# Shaping a nanobody against a dehydratase medium subunit

The site on the medium subunit of a *Clostridium pasteurianum* dehydratase posed a mixed chemical problem. Leucine and aromatic side chains lay among positive charges and exposed loop backbone, so a binder had to cover oily surface without stranding polar groups.

Target sequence: MKEKFNINKPTINVYFNPNIKDKNILNNILLGMEEESIPYKIEENSEKDSVKLGYIAAKNSKLEVGIGIGTDNIIVIHYSKLTLNNPLFKVKITDTKKNIRFIGANAARLVKKNPFKNMDFMY

Starting nanobody: QVQLQESGGGLVQAGGSLRLSCAVSGITVSDYQMYWYRQAPGKQRELVAIIISEDETFYADSAKGRFTISRDNTKNTVYLQMDNLKPEDTAVYYCNAFGNLESYWGQGTQVTVSS

In silico complex, binder last:
């Protein structure tokens, strides 16, 4: 019932594996998206591969953007116009909390087509 | 053997323009996401621009409104047109291709903007 009531609100989808080592990573990503005022939906998924998680998240997103967080020590920002193995960004999880927050902000900026915040995109 | 070769860098006065080229062999640029990055001495490498297709381009804050990424699929070459250059744009500029979970980098080309 409430899921159907919320189904009209477009969101960035964040899919994560429940066995990730540090769930504070998730919170920092969400803060980045809140900073940019873009709504999001969080969902657990048993998939361990961040690229696959990001891909499915993006394909299921009416905003065409997905974030995947598997057990592979990376965070993926995926875009619905790209194929599975061509994620837009792969970011290695590091100790830098600022970088993690910028991942969420940049996913939101992708939706808005705004210029990206400077961060180390690699991998 | 994939090779990315940047060219077009050099010394230019502030307010000037440069056009960087990235000639690519061993892969087809239209099959890859193409990126320009830059790195100034002592700083982290930063994103400048992305091209996925002619209609899908993205820019970093520092490049918005001044830089244009494009590609010529018949020449298998990616370009970065840089206008209204500032001393802060001084850096080594790198071309990057990403696809099929593979990443290829050029050796970089130096851009120096004098005041």
């Amino acid at each position: 019932m409430k899921e159907k009531f919320n189904i009209n609100k477009p969101t960035i989808n964040v899919y994560f594996n429940p066995n990730i080592k540090d769930k504070n990573i998730l919170n920092n990503i969400l803060l980045g998206m809140e900073e940019e005022s873009i709504p999001y939906k969080i969902e657990e998924n048993s998939e361990k591969d961040s690229v696959k998680l990001g891909y499915i998240a993006a394909k299921n997103s009416k905003l065409e953007v997905g974030i995947g967080i598997g057990t592979d020590n990376i965070i993926v920002i995926h875009y619905s116009k790209l194929t599975l193995n061509n994620p837009l960004f792969k970011v290695k999880i590091t100790d830098t909390k600022k970088n993690i927050r910028f991942i969420g902000a940049n996913a939101a900026r992708l939706v808005k087509k705004n210029p990206f915040k400077n961060m180390d995109f690699m991998y | 053997q994939v090779q990315l070769q940047e060219s077009g860098g050099g010394l230019v006065q502030a307010g000037g323009s440069l056009r960087l080229s990235c000639a690519v062999s061993g892969i087809t640029v239209s099959d890859y996401q193409m990126y320009w990055y830059r790195q100034a001495p002592g700083k982290q490498r930063e994103l400048v621009a992305i091209i996925i297709s002619e209609d899908e381009t993205f820019y970093a804050d520092s490049a918005k409104g001044r830089f244009t990424i494009s590609r010529d699929n018949t020449k298998n070459t990616v370009y970065l047109q840089m206008d209204n250059l500032k001393p802060e744009d001084t850096a080594v500029y790198y071309c990057n291709a990403f696809g099929n979970l593979e990443s290829y980098w050029g050796q970089g080309t130096q851009v120096t903007v004098s005041s």

All structures and binding effects were predictions from computer-generated interfaces, not measurements. Residues are numbered sequentially along each chain, rather than by an antibody scheme. Each trial made replacements in the parent, the best nanobody so far.

## Trial 1: serine in place of Val29, aspartate in place of Asn100

Val29, in CDR1, had no steady contact, while the backbone of Asn100, in CDR3, hydrogen-bonded to target Asn86. The variant was more likely to bind, by the model, and became the parent. Ser29 made no steady contact either, but Asp100 added a backbone-to-backbone bond with target Asn85. This may have secured the loop, though neither replacement was tested alone.

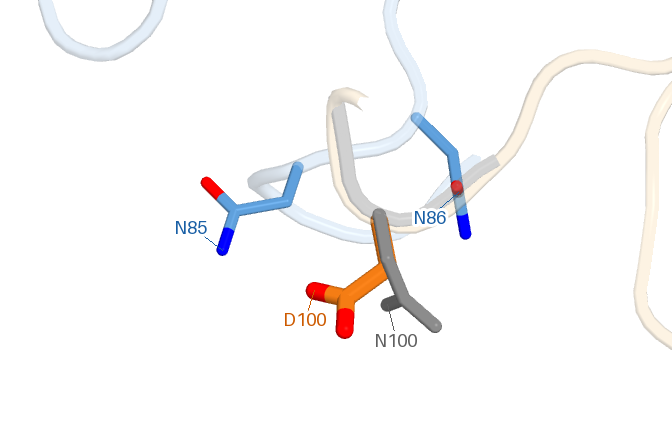
Aspartate in place of Asn100 near target Asn85 and Asn86, with the old side chain gray, the new orange and the target blue. The close-ups each come from a single predicted structure, whose polar contacts are dashed; a bond that most other predictions lack is treated as absent in the text.

## Trial 2: phenylalanine in place of Gln33, tryptophan in place of Glu56, tyrosine in place of Leu101

Gln33 touched target Leu82, Asn86 and Pro87. Glu56 hydrogen-bonded to target Tyr79 and formed a salt bridge with Lys81, while Leu101 lay against target Val51 and Asn85. The model judged binding far less likely, and the parent stayed. No reliable pose emerged; three added rings may have crowded the interface.

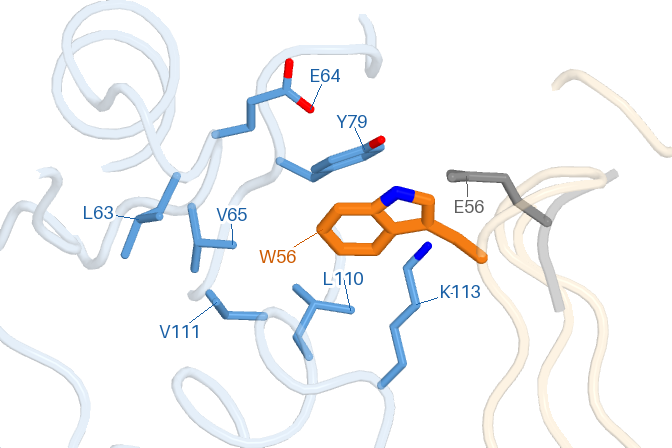
Tryptophan in place of Glu56, with target Tyr79, Leu110 and Lys113.

## Trial 3: tyrosine in place of Ile50

Ile50, in CDR2, rested on target Leu88 and Phe89. With tyrosine, predicted binding became far less likely, and isoleucine was kept. The complex could not be placed with confidence, perhaps because the ring needed too much room.

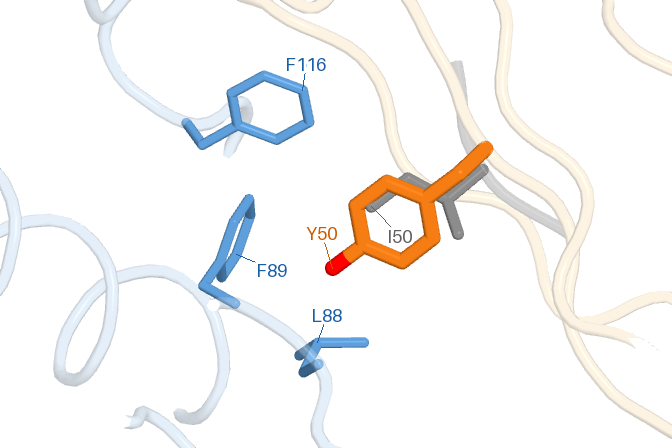
Tyrosine in place of Ile50, with target Leu88, Phe89 and Phe116.

## Trial 4: leucine in place of Asp100

Asp100 bonded through its backbone to target Asn85 and Asn86. The variant was much less likely to bind, by the model, and was dropped. Leu100 kept the Asn85 bond and packed on that residue, but the Asn86 bond disappeared, as did packing between binder Leu101 and target Asn85. The larger, oily side chain probably shifted the loop.

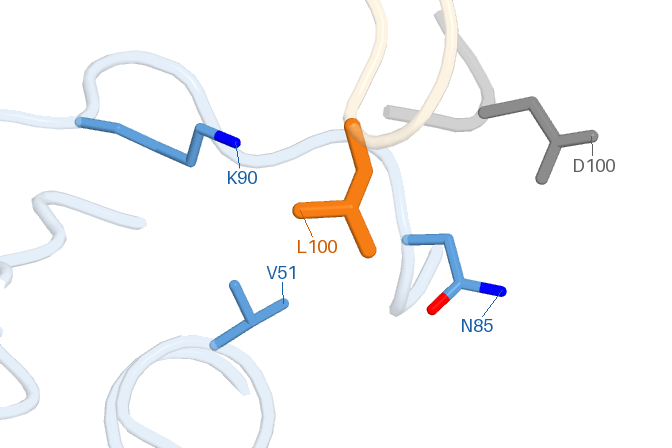
Leucine in place of Asp100 near target Val51, Asn85 and Lys90, with the old binder laid onto the new pose.

## Trial 5: asparagine in place of both Glu56 and Asp100

Glu56 engaged target Tyr79 and Lys81, and Asp100 held target Asn85 and Asn86. The computed likelihood of binding fell sharply, so both acids stayed. Asn100 preserved the backbone bonds, while Asn56 still hydrogen-bonded to target Tyr79 but lost the packing and salt bridge. Removing two negative charges plausibly hurt on this lysine-rich surface.

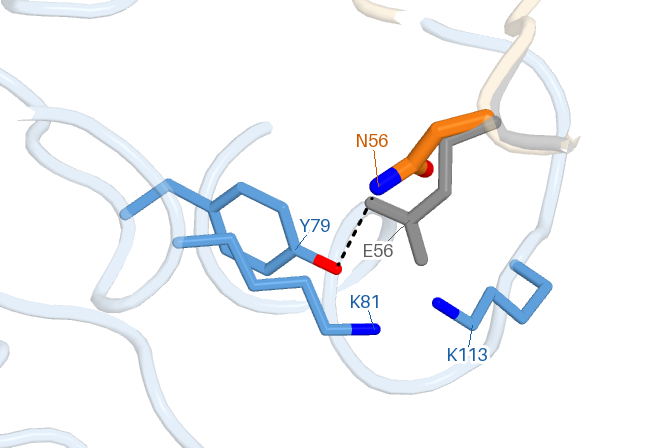
Asparagine in place of Glu56, with target Tyr79, Lys81 and Lys113.

## Trial 6: tyrosine in place of Ile52

Ile52, in CDR2, leaned on target Tyr79. The model made this variant far less likely to bind, and it was discarded. Without a dependable pose, crowding was only a possible explanation.

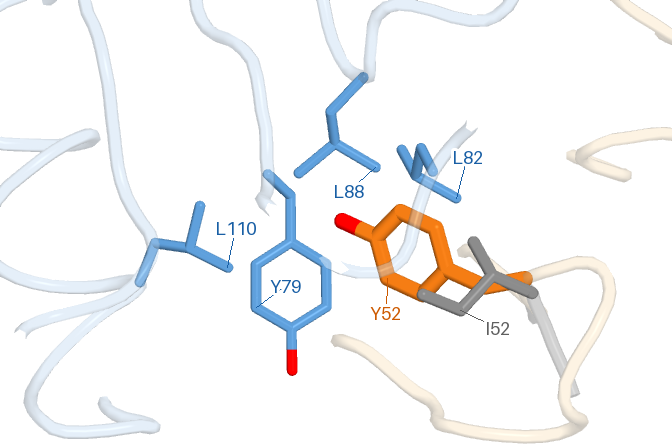
Tyrosine in place of Ile52, laid onto the parent's pose near target Tyr79, Leu82 and Leu88.

## Trial 7: phenylalanine in place of both Tyr35 and Asp100, isoleucine in place of Leu101

Tyr35 hydrogen-bonded to the backbone of target Leu88 and touched Phe89. Asp100 and Leu101 both bonded to target Asn85. Binding was predicted to be much less likely, leaving the parent unchanged. No trustworthy pose resulted, although a bulky, nonpolar residue at binder position 100 was again a suspect.

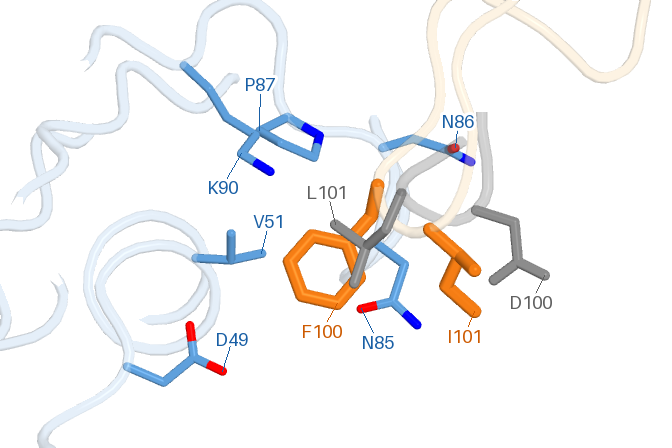
Phenylalanine in place of Asp100 and isoleucine in place of Leu101, laid onto the parent's pose near target Asn85, Asn86 and Pro87.

## Trial 8: leucine in place of Tyr35

Tyr35, in CDR1, reached target Leu88 and Phe89. Leucine made binding more likely, by the model, and was carried forward. It gave up both contacts and packed on target Tyr123. Binder Gln33 and Leu47 gained hydrogen bonds to target Asn86 and Asn118, respectively, while some packing was lost elsewhere. The smaller side chain may have let the surfaces settle together better.

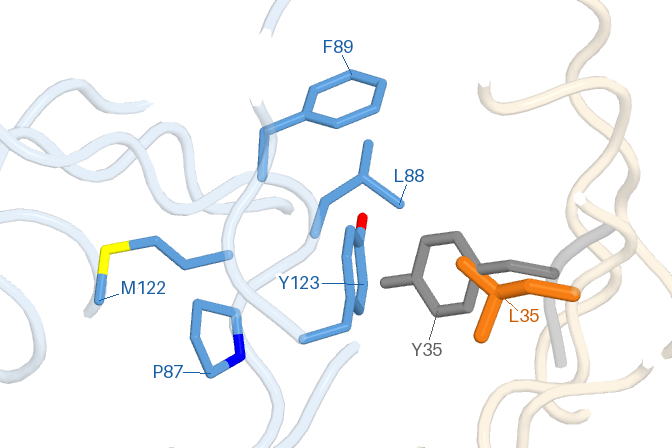
Leucine in place of Tyr35, with target Leu88, Phe89 and Tyr123.

## Trial 9: phenylalanine in place of Gln33, leucine in place of Asp100

Gln33 now bonded to the backbone of target Asn86 and Pro87, and Asp100 to target Asn85 and Asn86. The pair left modelled binding far less likely and was rejected. The pose was uncertain; Leu100 had already been costly alone, so the effect of Phe33 remained unclear.

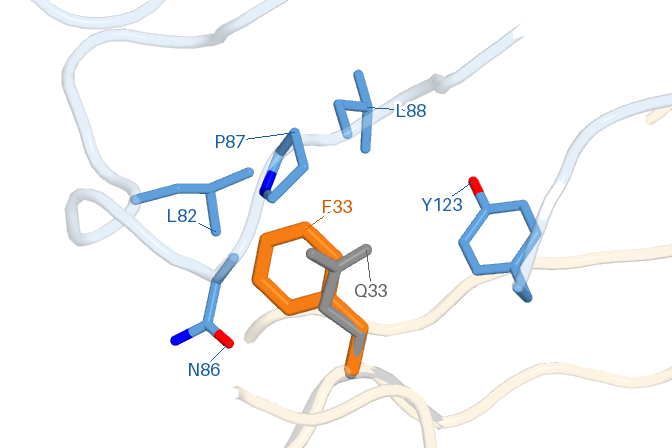
Phenylalanine in place of Gln33, laid onto the parent's pose near target Asn86, Pro87 and Leu88.

## Trial 10: leucine in place of Gly99

Gly99, in CDR3, only grazed target Asn85 and Asn86. The variant was about as likely to bind, by the model, and the parent stood. Leu99 merely brushed target Asn86, and small gains elsewhere were perhaps offset by a lost bond between binder Asp100 and target Asn85.

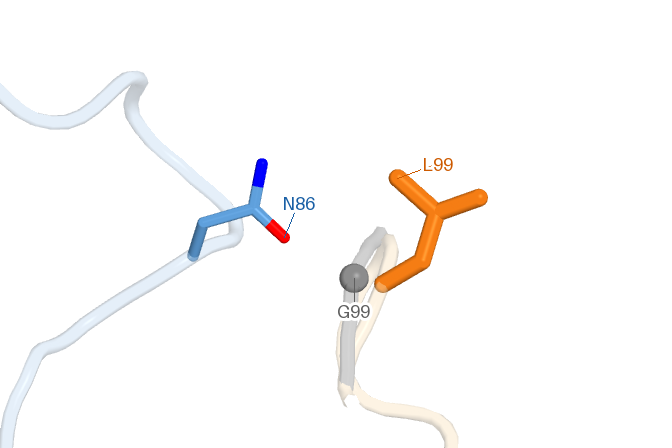
Leucine in place of Gly99, beside target Asn86.

## Trial 11: leucine in place of Gln33, tyrosine in place of Leu35

Gln33 bonded to target Asn86 and Pro87, and Leu35 touched target Tyr123. Predicted binding became far less likely, so neither replacement was kept. Leu33 packed on target Leu82 and Asn86. Tyr35 recovered its bond to target Leu88, but binder Leu47 lost its bond to target Asn118, suggesting a partial return to the earlier fit.

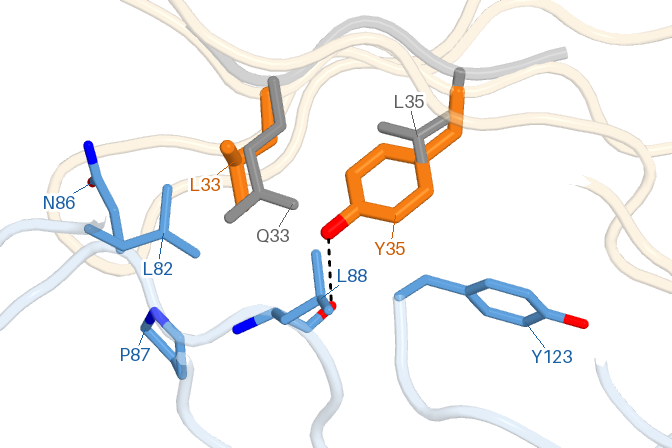
Leucine in place of Gln33 and tyrosine in place of Leu35, with target Leu82, Asn86, Leu88 and Tyr123.

## Trial 12: serine in place of Leu101

Leu101 packed on target Asn85 and Pro87 and shared a backbone bond with Asn85. Serine was less likely to bind, by the model, and was set aside. It scarcely reached target Asn85, and binder Leu35 and Phe98 lost target Tyr123. Leucine's bulk probably helped seat CDR3.

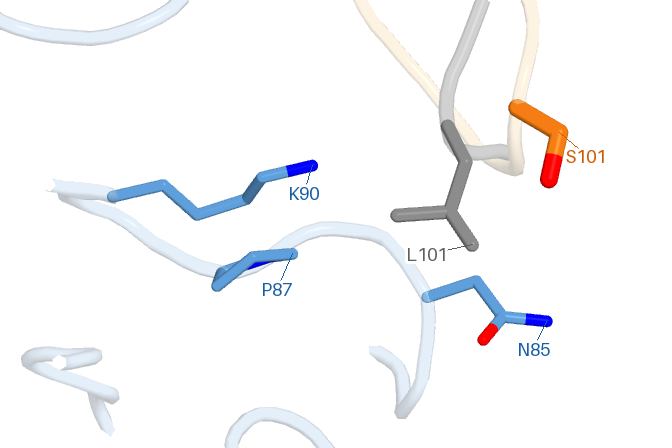
Serine in place of Leu101, with target Asn85, Pro87 and Lys90.

## Trial 13: leucine in place of both Gln33 and Gly99, proline in place of Ser53

Gln33 bonded to target Asn86 and Pro87, whereas Ser53 just skimmed target Lys81, and Gly99 target Asn85 and Asn86. The model found this variant more likely to bind, and it became the parent. Leu33 packed on target Asn86 and Leu88, and binder Ile50 regained Leu88. Pro53 and Leu99 made only glancing contact. Better nonpolar packing or a proline-stiffened CDR2 could have helped, but the trial did not separate them.

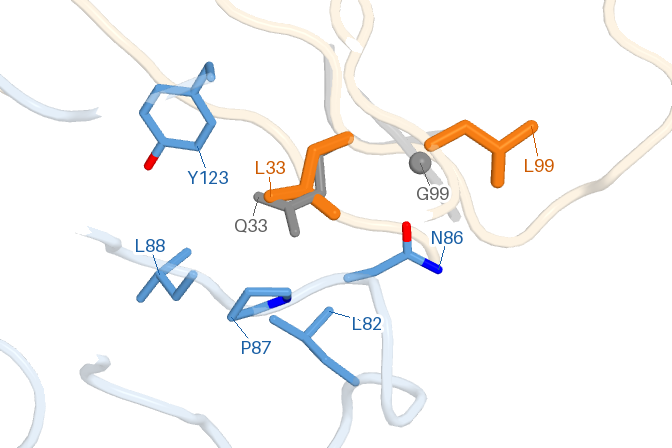
Leucine in place of both Gln33 and Gly99, with target Asn86, Pro87 and Leu88.

## Trial 14: phenylalanine in place of Ile50

Ile50 covered target Leu88 and Phe89. The computed chance of binding dropped steeply, and isoleucine stayed. Phe50 kept both contacts and added target Phe116, but binder Phe58 lost target Leu88. As with tyrosine, a ring seemed too large here.

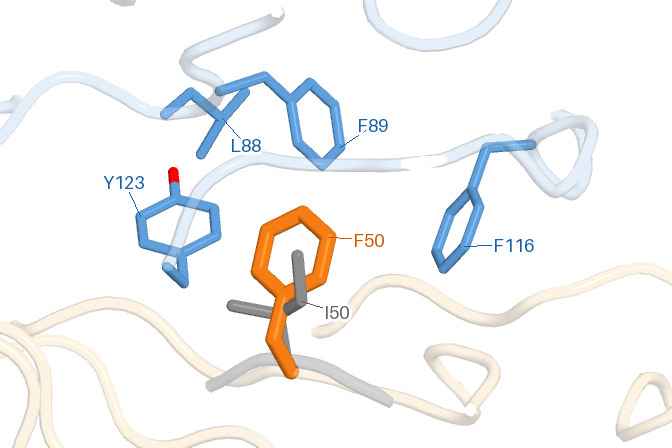
Phenylalanine in place of Ile50, with target Leu88, Phe89 and Phe116.

## Trial 15: phenylalanine in place of Pro53

Pro53 lay just within reach of target Leu82. The variant was far less likely to bind, by the model, and was not kept. Phe53 packed on target Lys81, which did not explain the decline; the loop may have favored a compact residue.

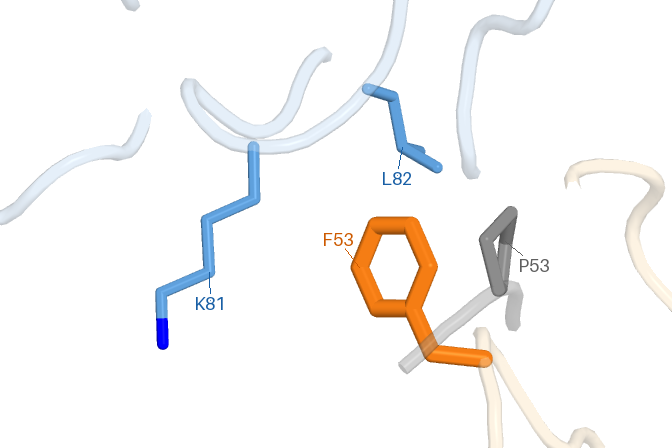
Phenylalanine in place of Pro53, with target Lys81 and Leu82.

## Trial 16: glutamate in place of Phe58

Phe58, in CDR2, spanned target Leu88, Leu110 and Phe116. Glutamate made predicted binding much less likely, so phenylalanine remained. No convincing pose was found, probably because a charge suited this oily patch poorly.

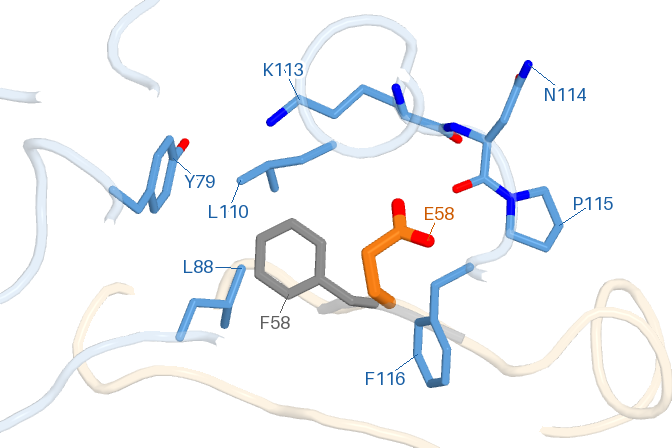
Glutamate in place of Phe58, laid onto the parent's pose near target Leu88, Leu110 and Phe116.

## Trial 17: methionine in place of both Glu56 and Ser103

Glu56 bonded to target Tyr79 and formed salt bridges with Lys81 and Lys113. Ser103 touched target Tyr123 and bonded to its backbone. By the model, binding was less likely, and the parent was retained. Each methionine kept the tyrosine packing but lost the polar interactions, the likely cost.

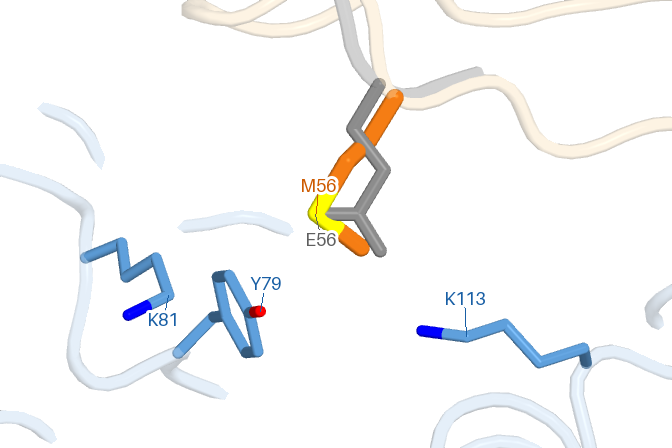
Methionine in place of Glu56, with target Tyr79, Lys81 and Lys113.

## Trial 18: glutamine in place of Asn96, arginine in place of Leu99, glycine in place of Ser103

Asn96 and Leu99 lightly touched target Tyr123 and Asn86, respectively, while Ser103 bonded to Tyr123. The modelled likelihood of binding was essentially unchanged, and the parent stayed. Gln96 and Arg99 remained marginal, and Gly103 had no steady contact. Other packing shifted, but the Ser103 bond appeared dispensable in this combination.

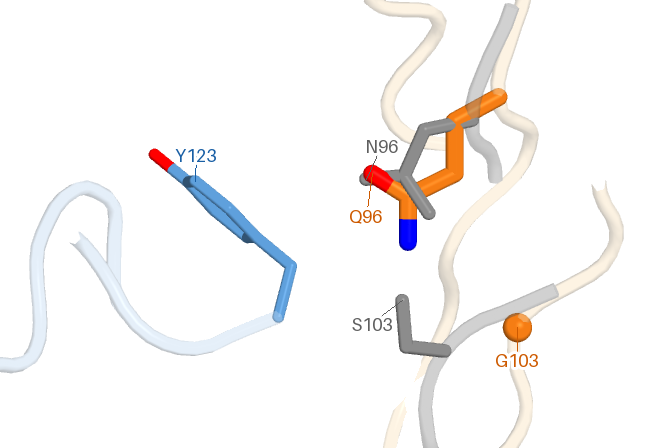
Glycine in place of Ser103 and glutamine in place of Asn96, near target Tyr123.

## The resulting design

The best design came from trial 13 and carried Ser29, Leu33, Leu35, Pro53, Leu99 and Asp100. By the model, it was far more likely to bind than the starting nanobody, and its interface was confidently predicted.

Final nanobody: QVQLQESGGGLVQAGGSLRLSCAVSGITSSDYLMLWYRQAPGKQRELVAIIIPEDETFYADSAKGRFTISRDNTKNTVYLQMDNLKPEDTAVYYCNAFLDLESYWGQGTQVTVSS

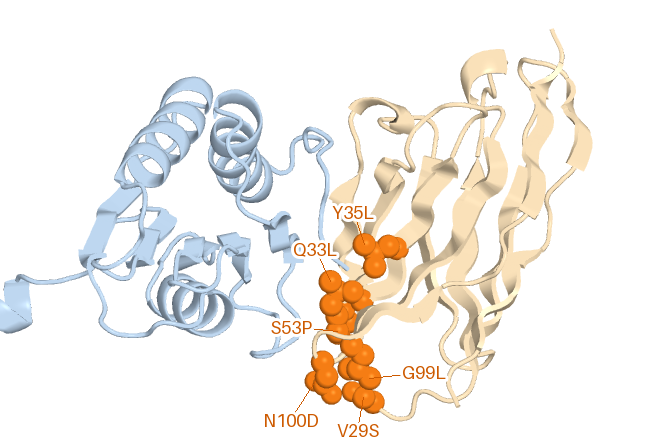
The final complex, with the target pale blue, the binder pale orange and side chains that differ from the start as orange spheres.

## What the target wanted from a binder

The predictions favored a closely fitted nonpolar center. Binder Leu33, Ile50 and Phe58 covered target Leu88 and the nearby Phe89, Leu110 and Phe116, while Ile52 met target Tyr79 and Leu35 met target Tyr123. Binder Leu47, Phe98 and Asp61, never varied, added packing and a salt bridge to target Arg109.

At the edges, the model favored glutamate at binder position 56, facing target Lys81 and Lys113, and aspartate at 100 with leucine at 101 along the target's Asn85–Pro87 loop. Binder position 99 was tolerant.

The predictions argued against tyrosine at binder positions 35 and 52, aromatic rings at 50 and 53, glutamate at 58, bulky nonpolar residues at 100 and serine at 101. Side chains that fitted the available space generally fared better than larger ones, even when those added contacts.